# Side-chain swaps in a minibinder for a HEPN domain protein

The target, a SAV-6107-like HEPN domain-containing protein from Actinomycetes, or possibly one domain of it: MVDEGSVGHRTEPSTVHLREKGVEQMSPTTAQRSRGAARNRTSEASRLEPSQIIAARDLLERAEVRLRESDIVTDPTDEFSALYQAALRGAGAALAVAERPTRRRGSRSAWSRLPHALPEMTGWATYFAGLSRLRADAEAGIRAVDSAQIDELRVRVDEFLHVVEMEMVRREQGKSSNFPAGAA

The starting 90-residue minibinder: MSKYERLEKELKERYEELKEAIEELKESYEESKKRGDKKPSEEQIEMAEELLEKKSDLRKVNRKMYAYFGVPLSNKLLNESTKLLREVLS

Folding the sequences together gives this model.
Amino acid sequence: MVDEGSVGHRTEPSTVHLREKGVEQMSPTTAQRSRGAARNRTSEASRLEPSQIIAARDLLERAEVRLRESDIVTDPTDEFSALYQAALRGAGAALAVAERPTRRRGSRSAWSRLPHALPEMTGWATYFAGLSRLRADAEAGIRAVDSAQIDELRVRVDEFLHVVEMEMVRREQGKSSNFPAGAA
Amino acid sequence: MSKYERLEKELKERYEELKEAIEELKESYEESKKRGDKKPSEEQIEMAEELLEKKSDLRKVNRKMYAYFGVPLSNKLLNESTKLLREVLS
Repeated sequence: MVDEGSVGHRTEPSTVHLREKGVEQMSPTTAQRSRGAARNRTSEASRLEPSQIIAARDLLERAEVRLRESDIVTDPTDEFSALYQAALRGAGAALAVAERPTRRRGSRSAWSRLPHALPEMTGWATYFAGLSRLRADAEAGIRAVDSAQIDELRVRVDEFLHVVEMEMVRREQGKSSNFPAGAA
Repeated sequence: MSKYERLEKELKERYEELKEAIEELKESYEESKKRGDKKPSEEQIEMAEELLEKKSDLRKVNRKMYAYFGVPLSNKLLNESTKLLREVLS
């Protein structure tokens, strides 16, 4: 369905000490002055509701279900699909805690929505959106998914779910990602 | 008890549970191979399902330990469990 090609990623260790290329680009933080802030609506919009936390945790549990499926399937296309679906559930969890309500219908791909809700996850969205061509080709039988591609995807999905968990923990503790003052 | 101590205790419990599940299934599998069995038994399928659950439990605790405390955890036991599951169920 989605036909984005893979983005050029390097092999990384399978540890959770991931160095995501986009993360370091977001390090500058300036103290924000509250001059002219007449309303507190902005602070309410950044605060998690208990129902958001519950929904996000449910989506992470659904991601785990897909990971369990990927652990036991023998067909490479089925394994690839299960891993990809786990990533989609992880993106859903991130969106559940970070995406603002919008007037547009929510028919857009999670990978197109994720950069708007969490700019620091743009690299992840690009990576997974780039797998849509390979997924479509494999499902159509045009191209086989080899073991190296599966191994890479398994590592990247595990890394992504760690990043999503970190974001959820930050928001549960009231430490939402700072909106960089320089962005204005 | 601190959140770190609670999570560390949970981590140790999930690790030992997965280790035991691996050992049980591996022993059963090696015995069934000696008998020449070509398919997993109902008991082995139940063991594999338990192992999957324990693997998932450990994987989730690993993510939490990292997210809350930055503690890197090895994937060795998780990878070992995946290999065994594929051998038994294939």

The site is mostly helical. It combines acidic side chains, including target Glu61, Glu64, Asp71 and Glu79, with nonpolar ones at target Ile72, Leu161, Met166 and Val169. The binder meets it with helices 2 and 3.

All structures and binding outcomes here come from computation, not measurement. Each candidate is compared with its parent, the best design so far. Target residues are labelled as such; all others are the binder's.

## p.Tyr68Ala and p.Leu85Lys

True or false: these swaps would cost the binder some binding. True; predicted binding falls sharply.

In the parent, Tyr68 on helix 2 rests against target Val169 and hydrogen-bonds to target Glu172, while Leu85 on helix 3 meets target Ile72. The candidate has no reliable placement. Either removing the ring or charging a nonpolar contact could be responsible.

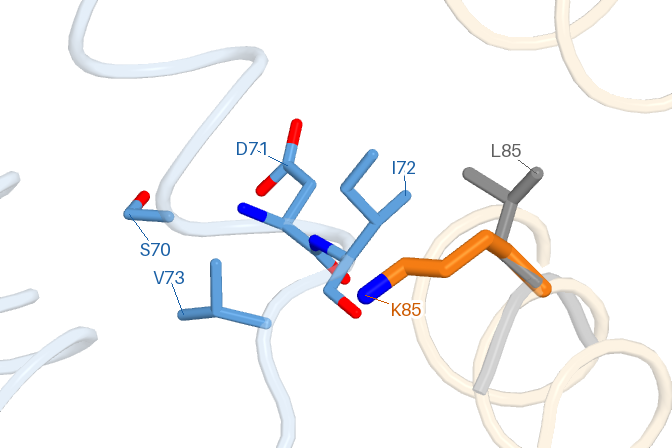
p.Leu85Lys overlaid on the parent's pose near target Asp71 and Ile72, with the old side chain gray, the new orange and target residues blue. Each close-up shows one of several predicted models, with close polar atoms joined by dashes; some don't hold up in repeat predictions, and the text doesn't count them.

## p.Lys55Tyr and p.Leu85Tyr

Is this candidate better, worse or the same as its parent? Far worse, by prediction.

Lys55 on helix 2 forms a salt bridge with target Asp71, which tyrosine cannot do, and a ring at 85 may crowd target Ile72. No dependable complex emerges to separate these explanations.

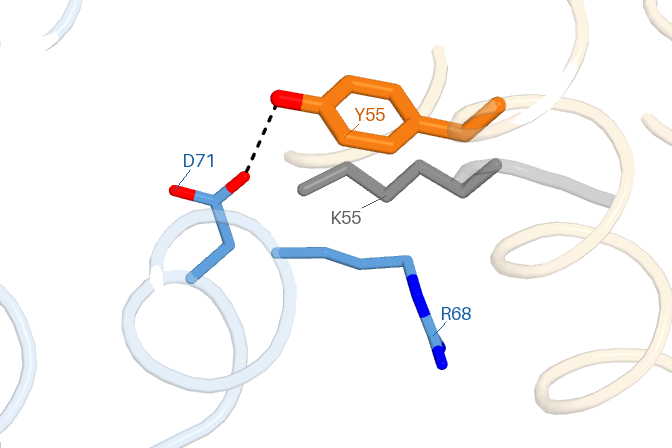
p.Lys55Tyr beside target Arg68 and Asp71.

## p.Tyr68Arg

Would this swap disrupt binding? Yes, modelled binding weakens.

Arginine still contacts target Val169 and replaces the hydrogen bond to target Glu172 with a salt bridge, but brings positive charge near target Arg57. Repulsion, or losing the ring, may outweigh the new pairing.

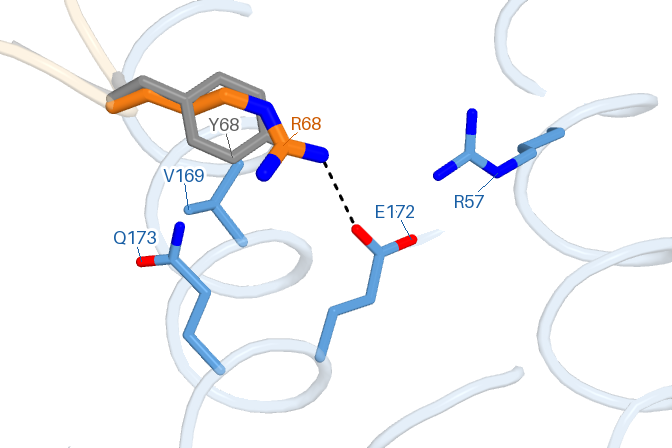
p.Tyr68Arg among target Arg57, Val169 and Glu172.

## p.Arg63Tyr and p.Ala67Leu

True or false: this helix 2 pair would weaken binding. True, and the predicted loss is large.

Arg63 pairs with target Glu64 and lies along target Leu161, His162 and Glu165. Ala67 nestles against target Glu165, Met166 and Val169. The candidate cannot be placed confidently; lost charge and added bulk are both plausible causes.

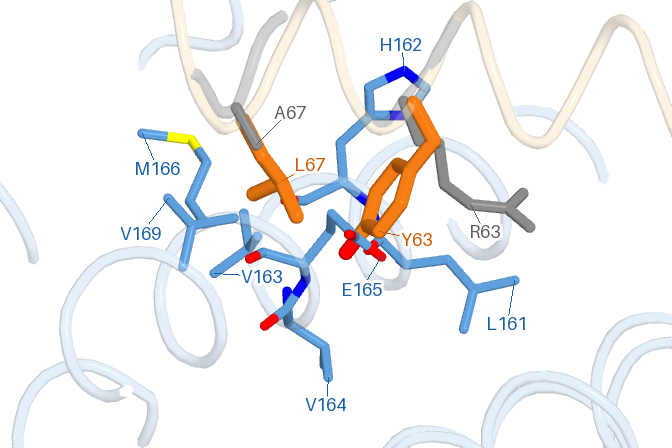
p.Arg63Tyr and p.Ala67Leu on the parent's pose, near target His162, Glu165 and Val169.

## p.Val61Ile and p.Arg86Lys

Do these swaps leave binding better, worse or unchanged? Better, as computed, and both carry forward.

On helix 3, Lys86 keeps arginine's salt bridge to target Glu79 and its hydrogen bonds to the backbone of target Ser70 and Asp71. It also bonds to the backbone of target Val73 and avoids the like charge of target Arg154. The binder shifts, and Tyr68 loses its hydrogen bond. Position 61 makes no consistent contact, so lysine is the likelier contributor, though neither swap is tested alone.

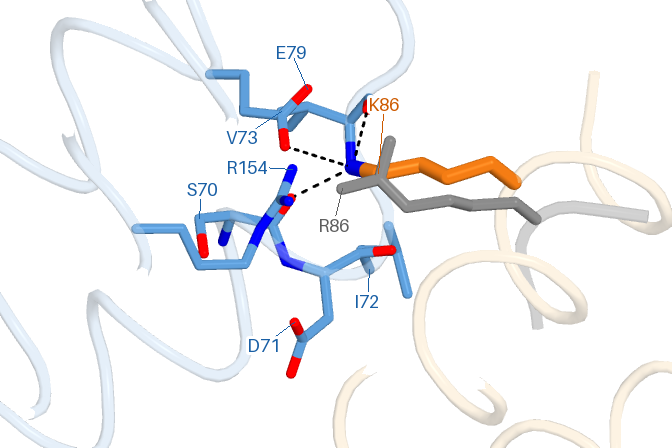
p.Arg86Lys with target Ser70, Asp71, Val73, Glu79 and Arg154.

## p.Arg63Tyr

Would this swap alone disrupt binding? Yes, severely, in the prediction.

Even with Ala67 intact, no convincing bound arrangement appears. This suggests that arginine's flexible reach and its charge pairing with target Glu64 matter in their own right.

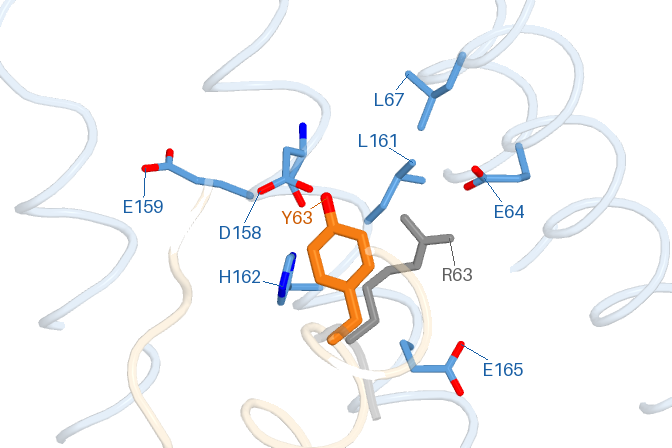
p.Arg63Tyr on the parent's pose, near target Glu64, Leu161 and His162.

## p.Arg63Phe and p.Ser90Asn

True or false: this pair would cost some binding. True; much of the predicted binding is lost.

The candidate's placement is uncertain. Terminal Ser90 only grazes target Thr74, so suspicion falls mainly on position 63, where a ring again replaces the salt bridge partner.

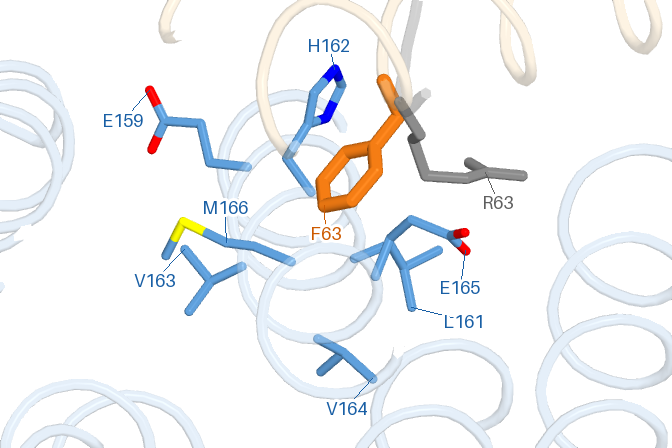
p.Arg63Phe on the parent's pose, near target Leu161, His162 and Glu165.

## p.Leu89Gln

Is glutamine here better, worse or the same for binding? Worse, as modelled.

Both side chains contact target Ile72 from helix 3, but a polar amide probably suits that hydrocarbon surface less well. The binder moves, and a new contact between Tyr66 and target Val23 evidently does not compensate.

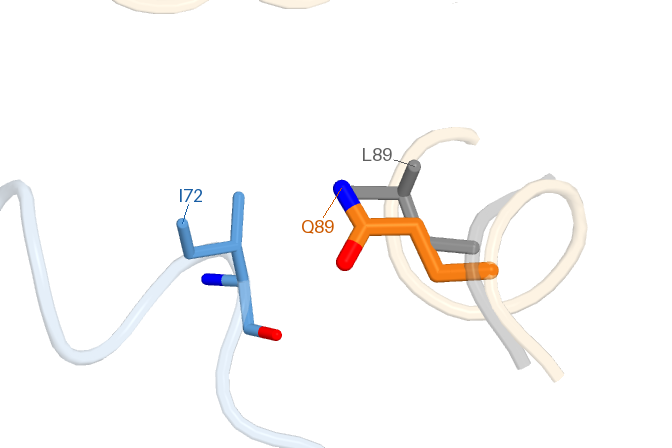
p.Leu89Gln beside target Ile72, with the parent overlaid on the new pose.

## p.Tyr68Val and p.Ser90Tyr

Would these swaps disrupt binding? Yes, a large loss is predicted.

Valine shortens the side chain that reaches target Val169, while tyrosine adds bulk near target Thr74. The resulting complex is unreliable, and neither swap can be singled out.

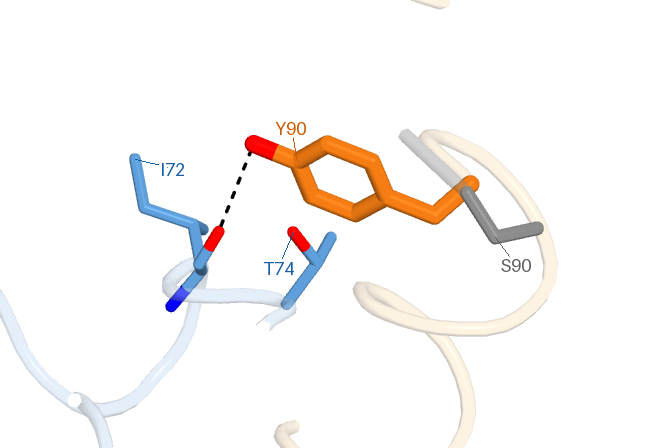
p.Ser90Tyr near target Ile72 and Thr74.

## p.Ser56Asp and p.Ala67Gly

True or false: these swaps would reduce binding. True; computed binding drops steeply.

Ser56 on helix 2 hydrogen-bonds to target Glu64, which aspartate could repel. Glycine removes Ala67's packing methyl group and tends to loosen helices. Either might explain why the candidate finds no clear placement.

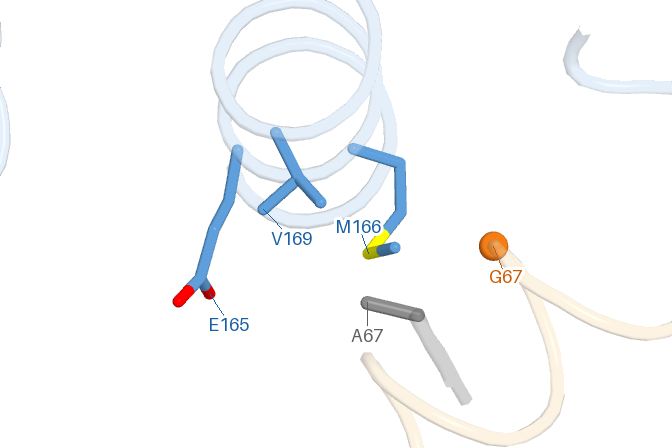
p.Ala67Gly facing target Glu165, Met166 and Val169.

## p.Leu85Met and p.Lys86Arg

Is this candidate better, worse or level with the parent? Its predicted binding is worse.

Met85 meets target Asp71 more fully than leucine does. In the shifted complex, however, Arg86 lacks lysine's bonds to the backbone of target Asp71 and Val73 and again approaches target Arg154. This fits a preference for lysine without proving it.

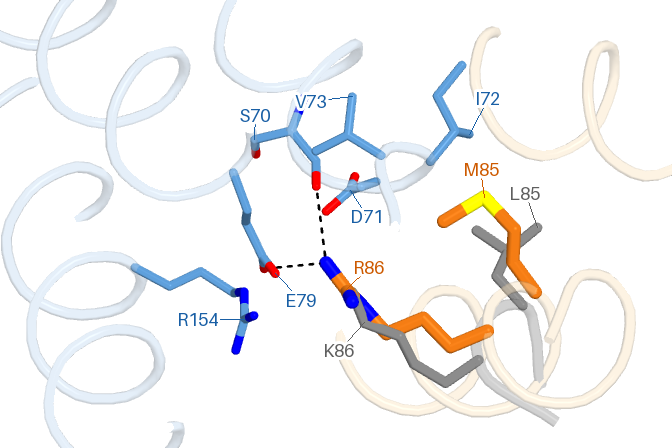
p.Leu85Met and p.Lys86Arg near target Asp71, Glu79 and Arg154, with the parent overlaid on the new pose.

## p.Tyr68Gly

Would glycine here disrupt binding? Yes, modelled binding is far weaker.

Contact with target Val169 disappears and nothing steady replaces it. Lost packing, perhaps with a floppier helix, is the likely cause.

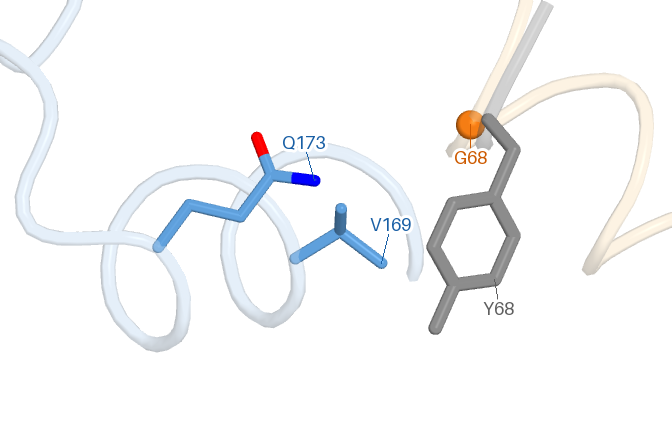
p.Tyr68Gly near target Val169 and Gln173.

## p.Tyr68Asn

True or false: asparagine here would cost some binding. True; predicted binding declines.

The binder repositions, and Asn68 merely brushes target Val169 and Gln173. A short polar side chain seems a poor substitute for the broad ring.

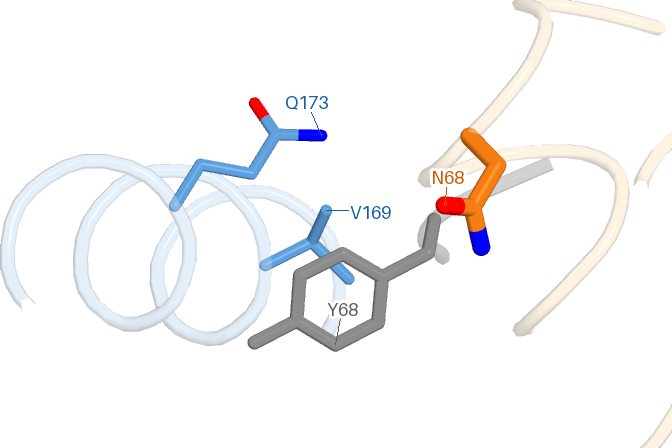
p.Tyr68Asn near target Val169 and Gln173.

## p.Leu73Pro

Is proline in this loop better, worse or the same? Better for predicted binding, so this candidate becomes the parent.

Leu73 has no lasting target contact, whereas Pro73 settles against target His162 as the binder shifts. Proline may help both by packing against the histidine ring and by stiffening the loop.

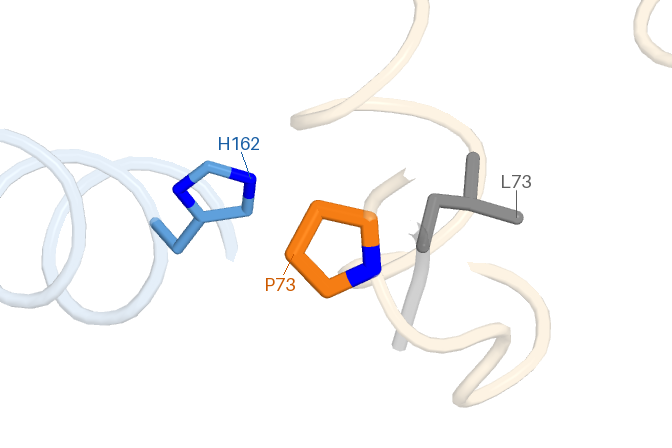
p.Leu73Pro beside target His162, with the parent overlaid on the new pose.

## p.Leu52Ala and p.Ile61Val

Would these swaps disrupt binding? No, they enhance predicted binding, and both are kept.

Leu52 on helix 2 lies against target Arg68, Asp71 and Ile72, which alanine only skims. Position 61 returns to valine, still without steady contact. As the binder resettles, Leu85 gains packing against target Asp71, but Lys55 nears target Arg154, Tyr66 leaves target His162, and Lys86 loses its bonds to the backbone of target Ser70 and Asp71. The contacts do not readily explain the gain.

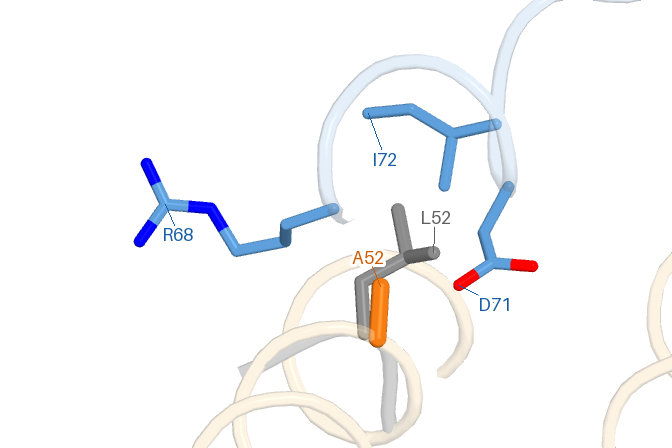
p.Leu52Ala near target Arg68, Asp71 and Ile72, with the parent overlaid on the new pose.

## p.Ala52Tyr and p.Leu89Tyr

True or false: these tyrosines would cost binding. True, with a large predicted loss.

Tyr52 restores packing against target Arg68, Asp71 and Ile72, and Tyr89 still meets target Ile72. Arg63 even gains a salt bridge to target Asp158, and Tyr66 regains target His162. These contacts do not account for the loss, though the rings may force a less favorable fit as the binder shifts.

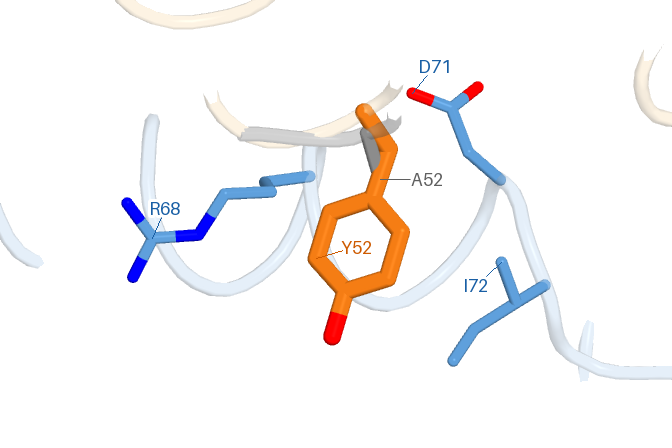
p.Ala52Tyr against target Arg68, Asp71 and Ile72.

## p.Ala52Glu and p.Asn75His

Is this pair better, worse or neutral for binding? Far worse, as computed.

No trustworthy placement results. Glutamate may be repelled by target Asp71, while histidine alters a loop residue that lightly touches target Asp158. Their effects cannot be separated.

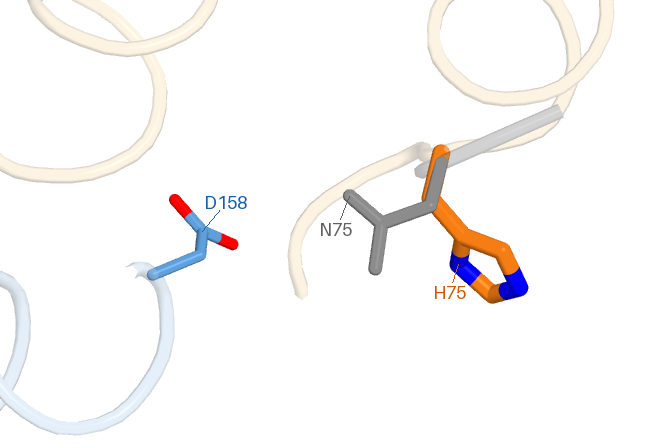
p.Asn75His on the parent's pose, near target Asp158.

## p.Ser56Leu

Would this swap disrupt binding? No, predicted binding looks about the same, and the parent stays.

Leucine gives up the hydrogen bond to target Glu64 but still lies against target Glu64 and Arg68. The binder shifts: Glu53 pairs with target Arg68, while Arg59 and Arg63 bond to the backbone of target Glu64 and Asp158, respectively. Gains and losses may cancel.

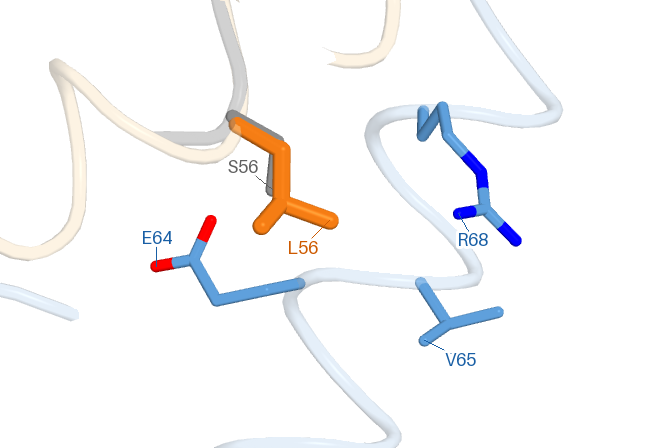
p.Ser56Leu near target Glu64 and Arg68, with the parent overlaid on the new pose.

## What this target wants

The best design carries p.Leu52Ala, p.Leu73Pro and p.Arg86Lys and is predicted to bind far better than the start: MSKYERLEKELKERYEELKEAIEELKESYEESKKRGDKKPSEEQIEMAEELAEKKSDLRKVNRKMYAYFGVPPSNKLLNESTKLLKEVLS

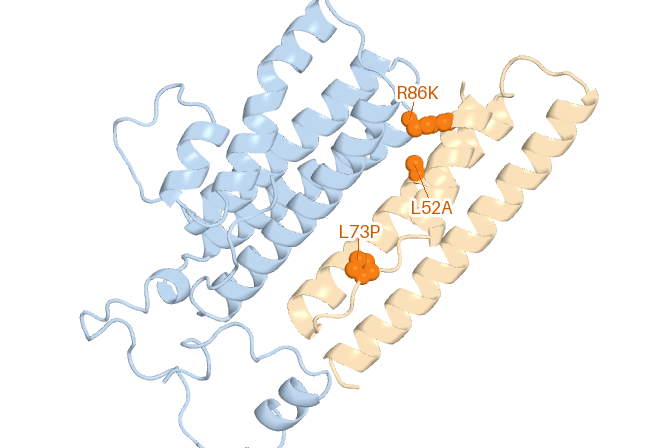
The final complex, with the target pale blue, the binder pale orange and side chains that differ from the start as orange spheres.

The predictions favor positive side chains facing the target's acids: Lys55 at target Asp71, Arg59 at target Glu64 and Asp71, Lys60 at target Glu61, Arg63 at target Glu64, and Lys86 at target Glu79. Of these, only Arg63 is tested alone; Arg59 and Lys60 are supported by contacts only.

For packing, they favor Tyr68 against target Val169, Pro73 against target His162 and Leu89 against target Ile72. Paired swaps suggest, less firmly, keeping alanine at 52 and 67 and leucine at 85. Position 56 accepts serine or leucine.

They disfavor aromatic rings at 63, small or positively charged replacements at 68, and glutamine at 89. Acids at 52 or 56 also look risky beside this acidic surface, and added bulk can lower predicted binding even when it brings more contacts.